# Fitting a Nanobody to a Sigma-70 Region 4 Domain Protein

The target is an RNA polymerase sigma-70 region 4 domain-containing protein from Rhizobium, and the binder is a nanobody.

Target sequence: MTASKASRNVVIERKRREGATLAALAEEFGVSQSTISQILAKQEKNRRAIKRRLEAPLRRVTKPYGGQ

Starting nanobody sequence: QVQLVETGGGLVQPGGSLRLSCAASGFTFSEYVHGWARQVPGKGLEWVSYIRENGLTDYQDSVKGRFTISRDNAKSTVYLQMNSLKPEDTAVYYCATFNLDDDDDDGGVSWGQGTQVTVSS

Co-folded model of the target and the binder:
């Protein structure tokens, strides 16, 4: 199920913020350190994308509300 | 259709608190990123906080420890609890929602109409 990978990745990010090493995360979750690094890099990319969208210049010309 | 309705803005004294609400309809609420941005007249939007579809939250440094974002999936509502308000928090606050996997530039973001928050003695 896709939900279990999403939950895993949230936990990985939280534990990283709490000071866990890449090696410790790799061991706990049964993946390579490279996989942990890729997960964390994707989360940082996502964080930047979200902030960019929340600060984008208002382009209300087309769709100020979600539409069709 | 996606609709977002913000409530809870108003005039408050420095040090006071407000709770903003954003009621959402017309989409599968739990699959979207939800956030708040604010705008002072004559300036661009400034992100404030967001909560991801997977539950992960983040806050702008200037509001950490004072603001708390949360959501209630059963009510399709996002909240922003704002404590210890300062005059510099004065702005129009907008609720936003989007699917992070959407490839459109700026597209796919749904915005509410905004609610004014004024912090003044």
């Amino acid at each position: 199920m896709t939900a279990s990978k999403a939950s895993r990745n949230v936990v990985i990010e939280r534990k990283r913020r709490e000071g866990a090493t890449l090696a410790a995360l790799a061991e706990e979750f049964g993946v390579s350190q490279s996989t942990i690094s890729q997960i964390l890099a994707k989360q940082e990319k996502n964080r930047r994308a979200i902030k960019r969208r929340l600060e984008a210049p208002l382009r209300r010309v087309t769709k100020p509300y979600g539409g069709q | 259709q996606v609709q977002l309705v913000e409530t809870g803005g108003g005039l408050v004294q420095p040090g006071g608190s407000l709770r903003l609400s954003c009621a959402a309809s017309g989409f599968t609420f739990s699959e979207y990123v939800h956030g708040w941005a604010r705008q002072v007249p004559g300036k661009g939007l400034e992100w404030v906080s967001y909560i991801r579809e997977n539950g992960l939250t983040d806050y702008q440094d200037s509001v950490k420890g004072r603001f708390t974002i949360s959501r209630d999936n059963a009510k399709s509502t996002v909240y922003l609890q704002m404590n210890s308000l300062k005059p510099e928090d004065t702005a129009v606050y907008y609720c936003a929602t989007f699917n992070l996997d959407d490839d459109d530039d700026d597209g796919g973001v749904s915005w509410g109409q905004g609610t004014q928050v004024t912090v003044s003695s």

Every structure here is a computed model, and every reported effect on binding comes from a computed interface score, not an experiment.

## 1. Trial 1: G55D and D106V

The starting design is the first parent. Its residues are numbered sequentially along the chain shown, not by an antibody scheme. This trial makes two mutations: G55D in CDR2 and D106V in CDR3, two of the loops with which a nanobody usually meets its target. In the parent, neither Gly55 nor Asp106 keeps a steady contact with the target.

The pair is predicted to bind about as well as the parent, which therefore stays unchanged. Asp55 still finds no steady partner, and Val106 gains only a slight touch on the target's Ala56. Side chains that meet so little of the target probably have little to offer it.

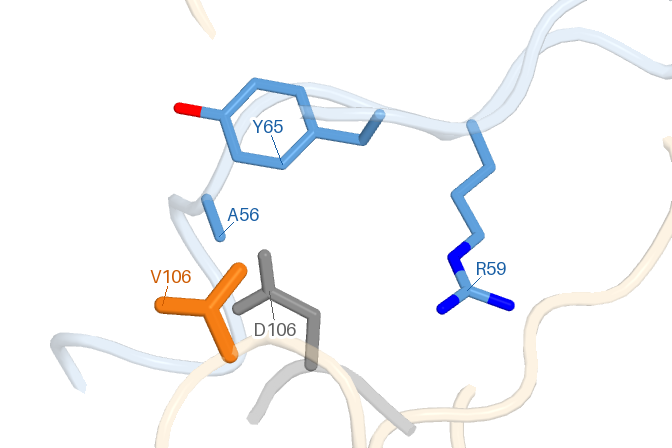
Close-up of D106V, with the old side chain in gray, the new one in orange and the target's Ala56, Arg59 and Tyr65 in blue. Here and below, any dashes link polar atoms that lie close in one sampled model; some don't hold up in repeat predictions, and the text doesn't count them.

## 2. Trial 2: Y50K and D105S

Y50K changes a CDR2 tyrosine that lies against the target's Ile50 and Leu54, both hydrophobic. D105S changes a CDR3 aspartate with no steady contact.

Together, the mutations are predicted to weaken binding greatly, and the parent is kept. The model no longer places the binder reliably, so there are no new contacts to interpret. A likely reason is that lysine brings a positive charge to a greasy patch that tyrosine's ring suits better, although the trial does not separate Y50K from D105S.

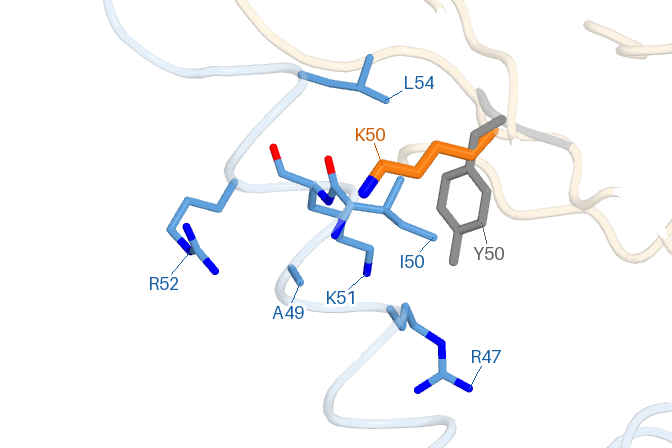
Close-up of Y50K, laid onto the parent's pose, with the target's Ile50, Lys51 and Leu54 among the residues drawn.

## 3. Trial 3: L56G and D102N

In CDR2, L56G removes a side chain that rests on the target's Glu13. In CDR3, D102N alters a residue whose backbone hydrogen-bonds to the target's Arg53.

Predicted binding is about the same as the parent's, so neither mutation is carried forward. Gly56 has only a slight contact with Val10, while Asn102 keeps the backbone bond to Arg53. Leucine probably gains little from lying against a charged glutamate, which would make its loss cheap.

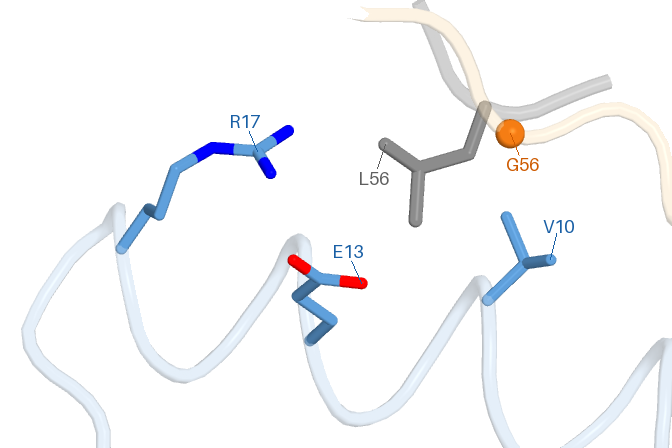
Close-up of L56G, with the target's Val10, Glu13 and Arg17 drawn.

## 4. Trial 4: D105E

This single mutation lengthens an acidic CDR3 side chain by one carbon. Asp105 has no steady contact in the parent.

The change is predicted to leave binding about where it was, and the parent stays. Glu105 now reaches Arg53 of the target, but only lightly. Opposite charges should attract, yet a contact this slight probably adds little.

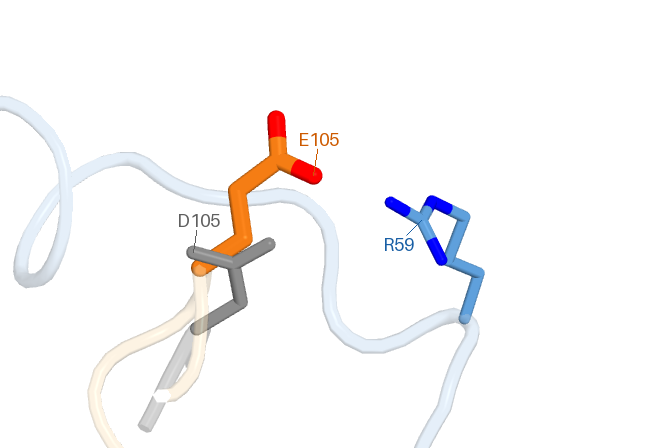
Close-up of D105E, with the target's Arg59 drawn.

## 5. Trial 5: L56M and D58W

Both mutations fall in CDR2. Leu56 rests on the target's Glu13, and Asp58 forms salt bridges with Arg47 and Lys51.

This pair is predicted to strengthen binding, and both mutations pass into the new parent. Met56 lies against Val10, Glu13 and Arg14. Trp58 gives up the salt bridges but covers Glu13, Arg17 and Arg47. Elsewhere, the binder's Tyr94 and Trp111 gain contact with the target's Leu58. The broader contact surface of the larger side chains may outweigh the lost charge pairing, but the trial cannot divide the credit between them.

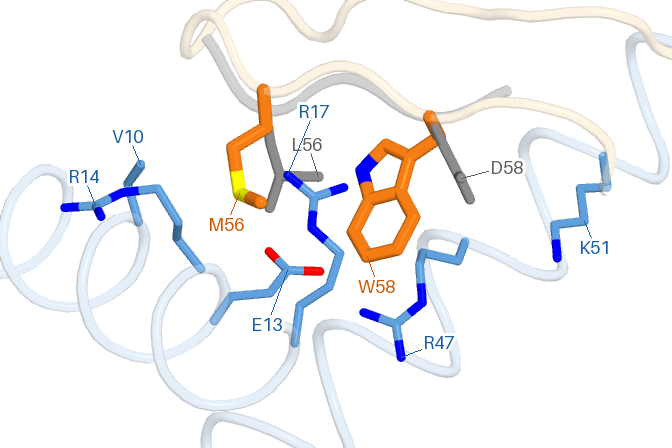
Close-up of L56M and D58W, with the target's Val10, Glu13, Arg14, Arg17, Arg47 and Lys51 drawn.

## 6. Trial 6: G35V

Gly35, in CDR1, lightly touches the target's Leu54. G35V, made alone, gives this position a branched side chain.

The variant is predicted to bind far worse, and the parent remains. Its modelled pose is not dependable. Glycine has no side chain beyond a hydrogen, so the likeliest explanation is that there is no room here for valine's bulk.

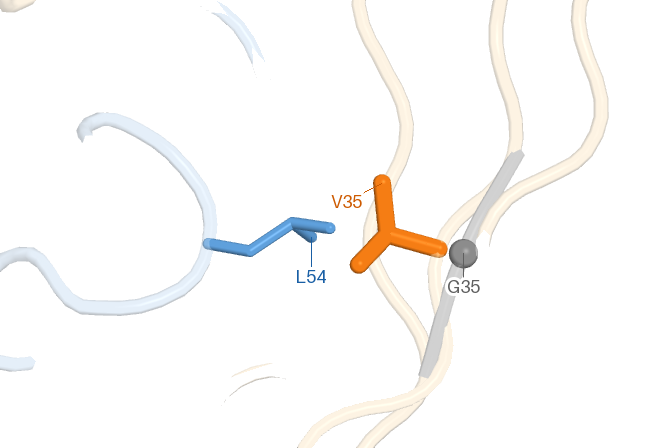
Close-up of G35V, laid onto the parent's pose, with the target's Leu54 drawn.

## 7. Trial 7: F98W and L100F

Both mutations enlarge hydrophobic residues in CDR3. Phe98 sits against the target's Ile50, Arg53 and Leu54, and Leu100 against Asn46 and Ile50.

Binding is predicted to weaken greatly, so the parent keeps Phe98 and Leu100. The model loses a trustworthy placement. Extra bulk at one or both positions may be more than this closely packed region can take, though the trial does not show which residue is at fault.

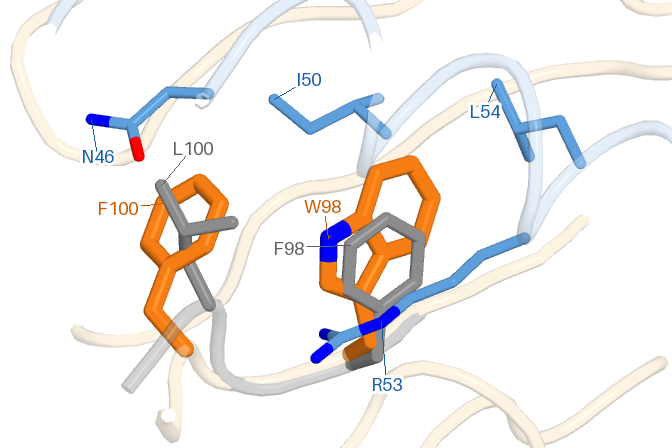
Close-up of F98W and L100F, laid onto the parent's pose, with the target's Asn46, Ile50, Arg53 and Leu54 drawn.

## 8. Trial 8: M56W and D102Y

M56W replaces the CDR2 methionine that rests on the target's Val10, Glu13 and Arg14. D102Y replaces a CDR3 aspartate that, in this parent, has only a light contact with Arg53.

The double mutant is predicted to bind much worse, and the parent is retained. Again, no reliable pose emerges. Both new side chains are large and aromatic, so crowding at either site, or at both, is a reasonable suspicion.

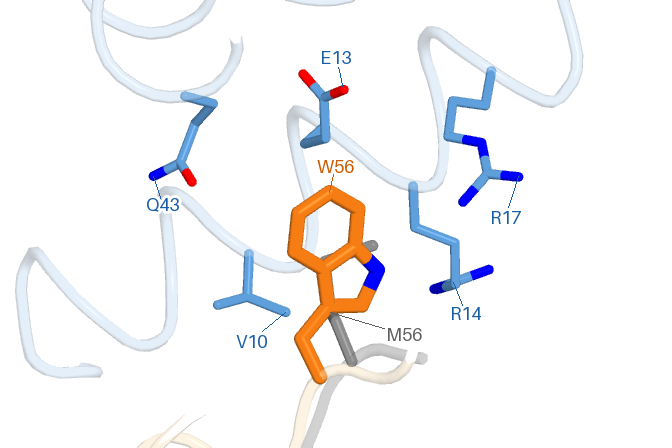
Close-up of M56W, with the target's Val10, Glu13, Arg14, Arg17 and Gln43 drawn.

## 9. Trial 9: R52K and M56I

Both mutations are in CDR2. Arg52 hydrogen-bonds to the target's Gln43 and lies on Ile50, while Met56 touches Val10, Glu13 and Arg14.

This combination is predicted to weaken binding, and the parent stands. Lys52 keeps Ile50 but loses Gln43, and Ile56 keeps Val10 and Glu13 but loses Arg14. Trp58 gains a hydrogen bond to Glu13, evidently not enough to compensate in the model. Ile56 may suffer from being shorter than methionine, but the effect of R52K cannot be separated from it.

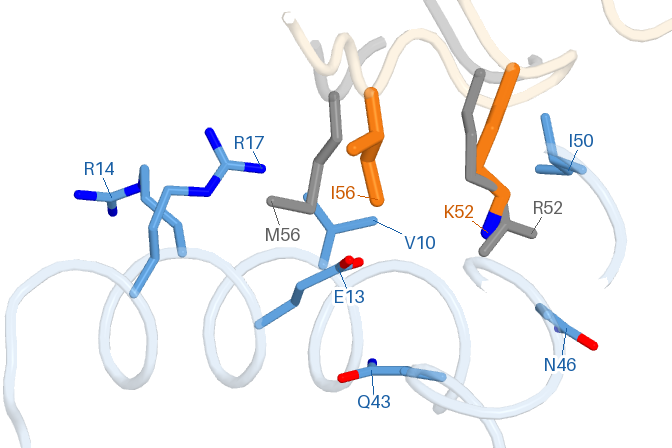
Close-up of R52K and M56I, with the target's Val10, Glu13, Arg14, Gln43 and Ile50 among the residues drawn.

## 10. Trial 10: L100A and V109Y

These CDR3 mutations shrink one side chain and enlarge another. Leu100 rests on the target's Asn46 and Ile50, and Val109 on Arg53.

The variant is predicted to bind about as well as the parent, which is left as it was. Ala100 retains only a faint contact with Asn46, Tyr109 still lies on Arg53, and Arg52 loses its hydrogen bond to Gln43. The contacts do not explain why these losses cost so little; the larger Tyr109 may compensate, but that is untested.

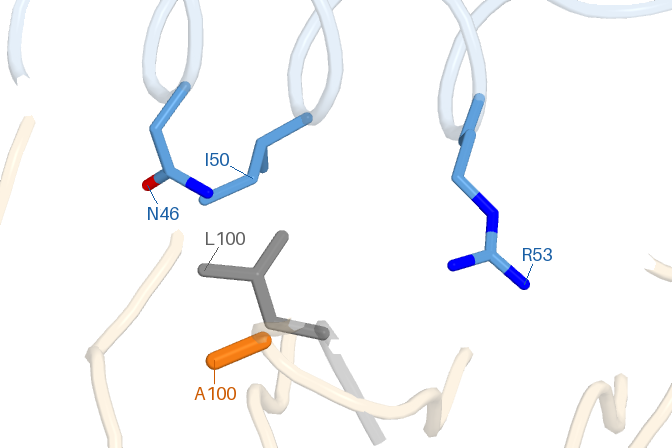
Close-up of L100A, with the target's Asn46, Ile50 and Arg53 drawn.

## 11. Trial 11: N99K and L100Y

These mutations are neighbors in CDR3. The backbone of Asn99 hydrogen-bonds to the target's Arg53, and Leu100 rests on Asn46 and Ile50.

The pair is predicted to bind better, and both mutations join the parent. Tyr100 hydrogen-bonds to Asn46 and spreads over Asn46, Ala49 and Ile50. Lys99 touches Arg53 only lightly, and Arg52 loses its bond to Gln43. Tyrosine offers both a ring and a polar hydroxyl, which plausibly suits a surface where asparagine lies beside hydrophobic residues, though the contribution of N99K is not isolated.

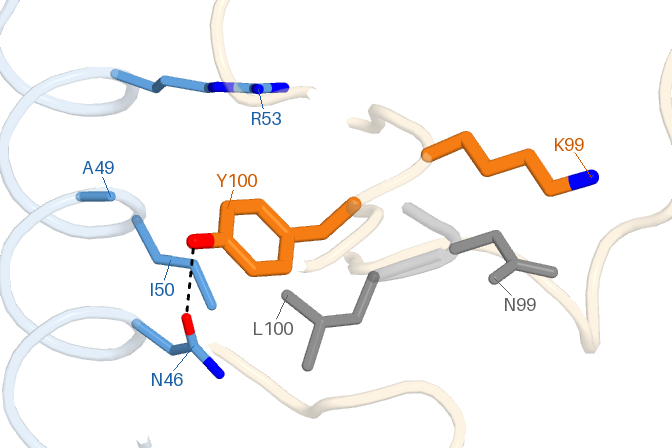
Close-up of N99K and L100Y, with the target's Asn46, Ala49, Ile50 and Arg53 drawn.

## 12. Trial 12: D106Y and G107I

Asp106 and Gly107, adjacent in CDR3, each make slight contact with the target's Arg53. Both are replaced by much bulkier residues.

Predicted binding falls sharply, and the parent is unchanged. The model offers no dependable pose. The added bulk probably disturbs this part of the loop, but either residue could be responsible.

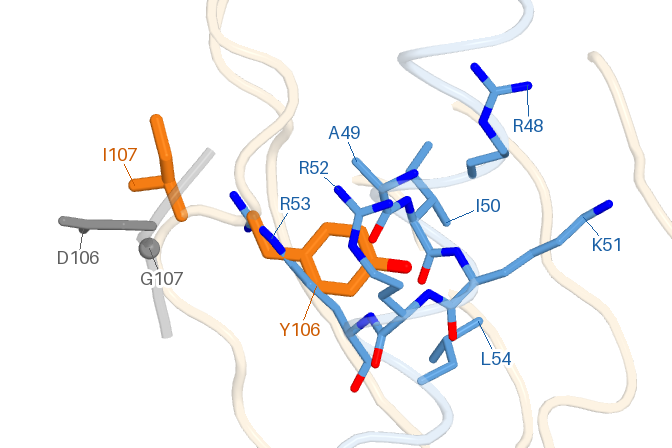
Close-up of D106Y and G107I, laid onto the parent's pose, with the target's Ala49, Ile50, Arg53 and Leu54 among the residues drawn.

## 13. Trial 13: D105A

Asp105 in CDR3 now lightly touches the target's Arg53. D105A, the only mutation here, removes its charge and most of its side chain.

The result is predicted to be level with the parent, which stays in place. The backbone of Ala105 hydrogen-bonds to Arg53. That bond does not use the side chain, which may be why losing the acid costs so little.

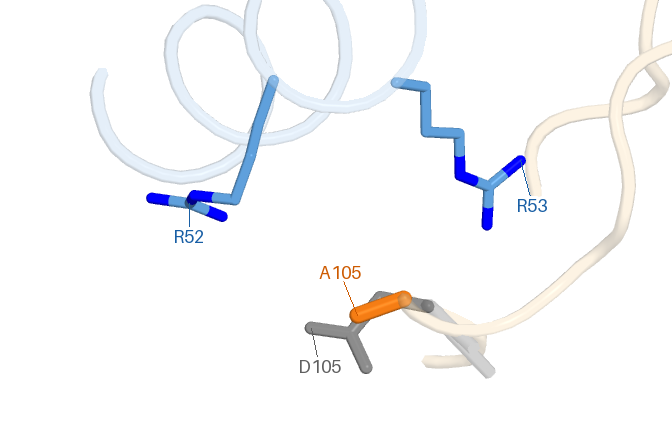
Close-up of D105A, with the target's Arg52 and Arg53 drawn.

## 14. Trial 14: T57N

Thr57 lies in CDR2, where its backbone hydrogen-bonds to the target's Arg17. T57N is made alone.

It is predicted to strengthen binding, and Asn57 enters the parent. The backbone bond to Arg17 is the same before and after, so the listed contacts do not explain the gain.

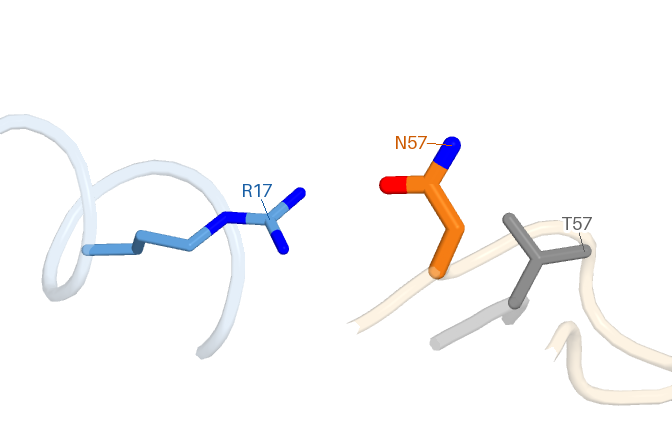
Close-up of T57N, with the target's Arg17 drawn.

## 15. Trial 15: Y50R and S110L

Y50R alters the CDR2 tyrosine that rests on the target's Ile50 and Leu54. S110L alters a CDR3 serine that lightly touches Arg60.

Together they are predicted to weaken binding severely, and the parent is kept. No reliable pose survives. Arginine's positive charge is probably a poor match for the hydrophobic pair beneath Tyr50, although S110L may also contribute.

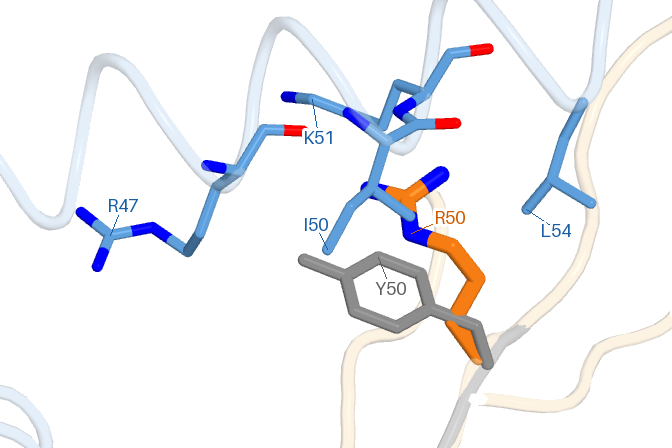
Close-up of Y50R, laid onto the parent's pose, with the target's Arg47, Ile50, Lys51 and Leu54 drawn.

## 16. Trial 16: F98I and Y100H

Both mutations are in CDR3. Phe98 lies on the target's Ile50, Arg53 and Leu54; Tyr100 hydrogen-bonds to Asn46 and rests on Asn46, Ala49 and Ile50.

The pair is predicted to bind worse, and neither mutation is kept. Ile98 loses Ile50, while His100 loses Ala49 and the hydrogen bond to Asn46. The pose also shifts, and Arg52 comes away from Ile50. Reduced aromatic surface is a plausible cause, shared between the two positions.

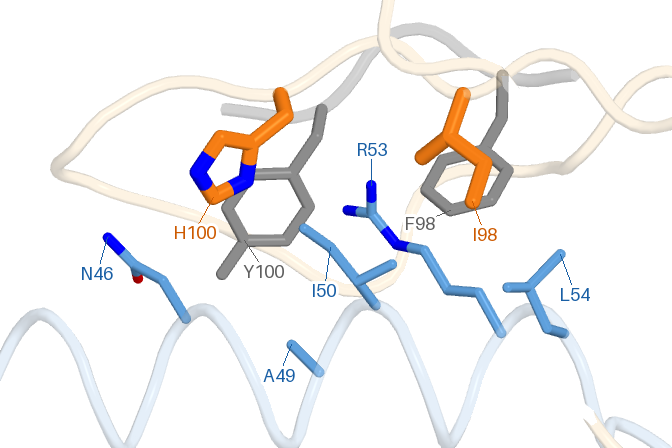
Close-up of F98I and Y100H, with the target's Asn46, Ala49, Ile50, Arg53 and Leu54 drawn.

## The final design

The overall best is the parent set in trial 14, carrying L56M, T57N, D58W, N99K and L100Y. It is predicted to bind far better than the starting design, with moderate confidence in the modelled interface.

Final nanobody sequence: QVQLVETGGGLVQPGGSLRLSCAASGFTFSEYVHGWARQVPGKGLEWVSYIRENGMNWYQDSVKGRFTISRDNAKSTVYLQMNSLKPEDTAVYYCATFKYDDDDDDGGVSWGQGTQVTVSS

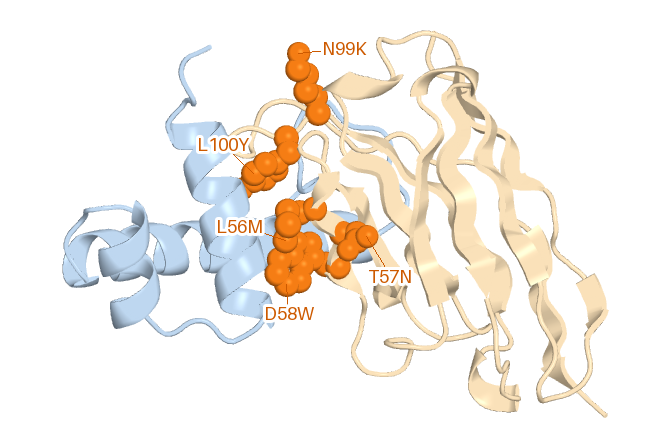
The whole final complex, with the target in pale blue, the binder in pale orange and the side chains that differ from the start as orange spheres.

## What this target wants from a binder

The predictions favor a binder that covers the hydrophobic strip of Ile50, Leu54 and Leu58 while making use of the polar and charged residues around it. Tyr50 and Phe98 sit at the center of this strip. Position 50 favors an aromatic ring over a positive charge: lysine and arginine both accompany large predicted losses, though each came with a second mutation. At 98, phenylalanine is the safest choice, since the pairs containing tryptophan or isoleucine both fare worse in the model. The framework residues Leu45, Trp47 and Trp111 add further hydrophobic contact, but were never varied.

Around the strip, position 100 favors tyrosine, which can also hydrogen-bond to Asn46. Trp58 and Met56 extend the contact toward Glu13 and the nearby arginines, and Asn57 has the clearest support because it was tested alone. Lys99, by contrast, arrived with Tyr100, so its own value is unknown.

The predictions advise against bulk at Gly35, and probably around positions 106 and 107. They also suggest that position 105 needs no particular side chain, since glutamate and alanine, each tested alone, change little. Where the backbone makes the bond, as at 57 and 99, the loop's path may matter as much as the side chain.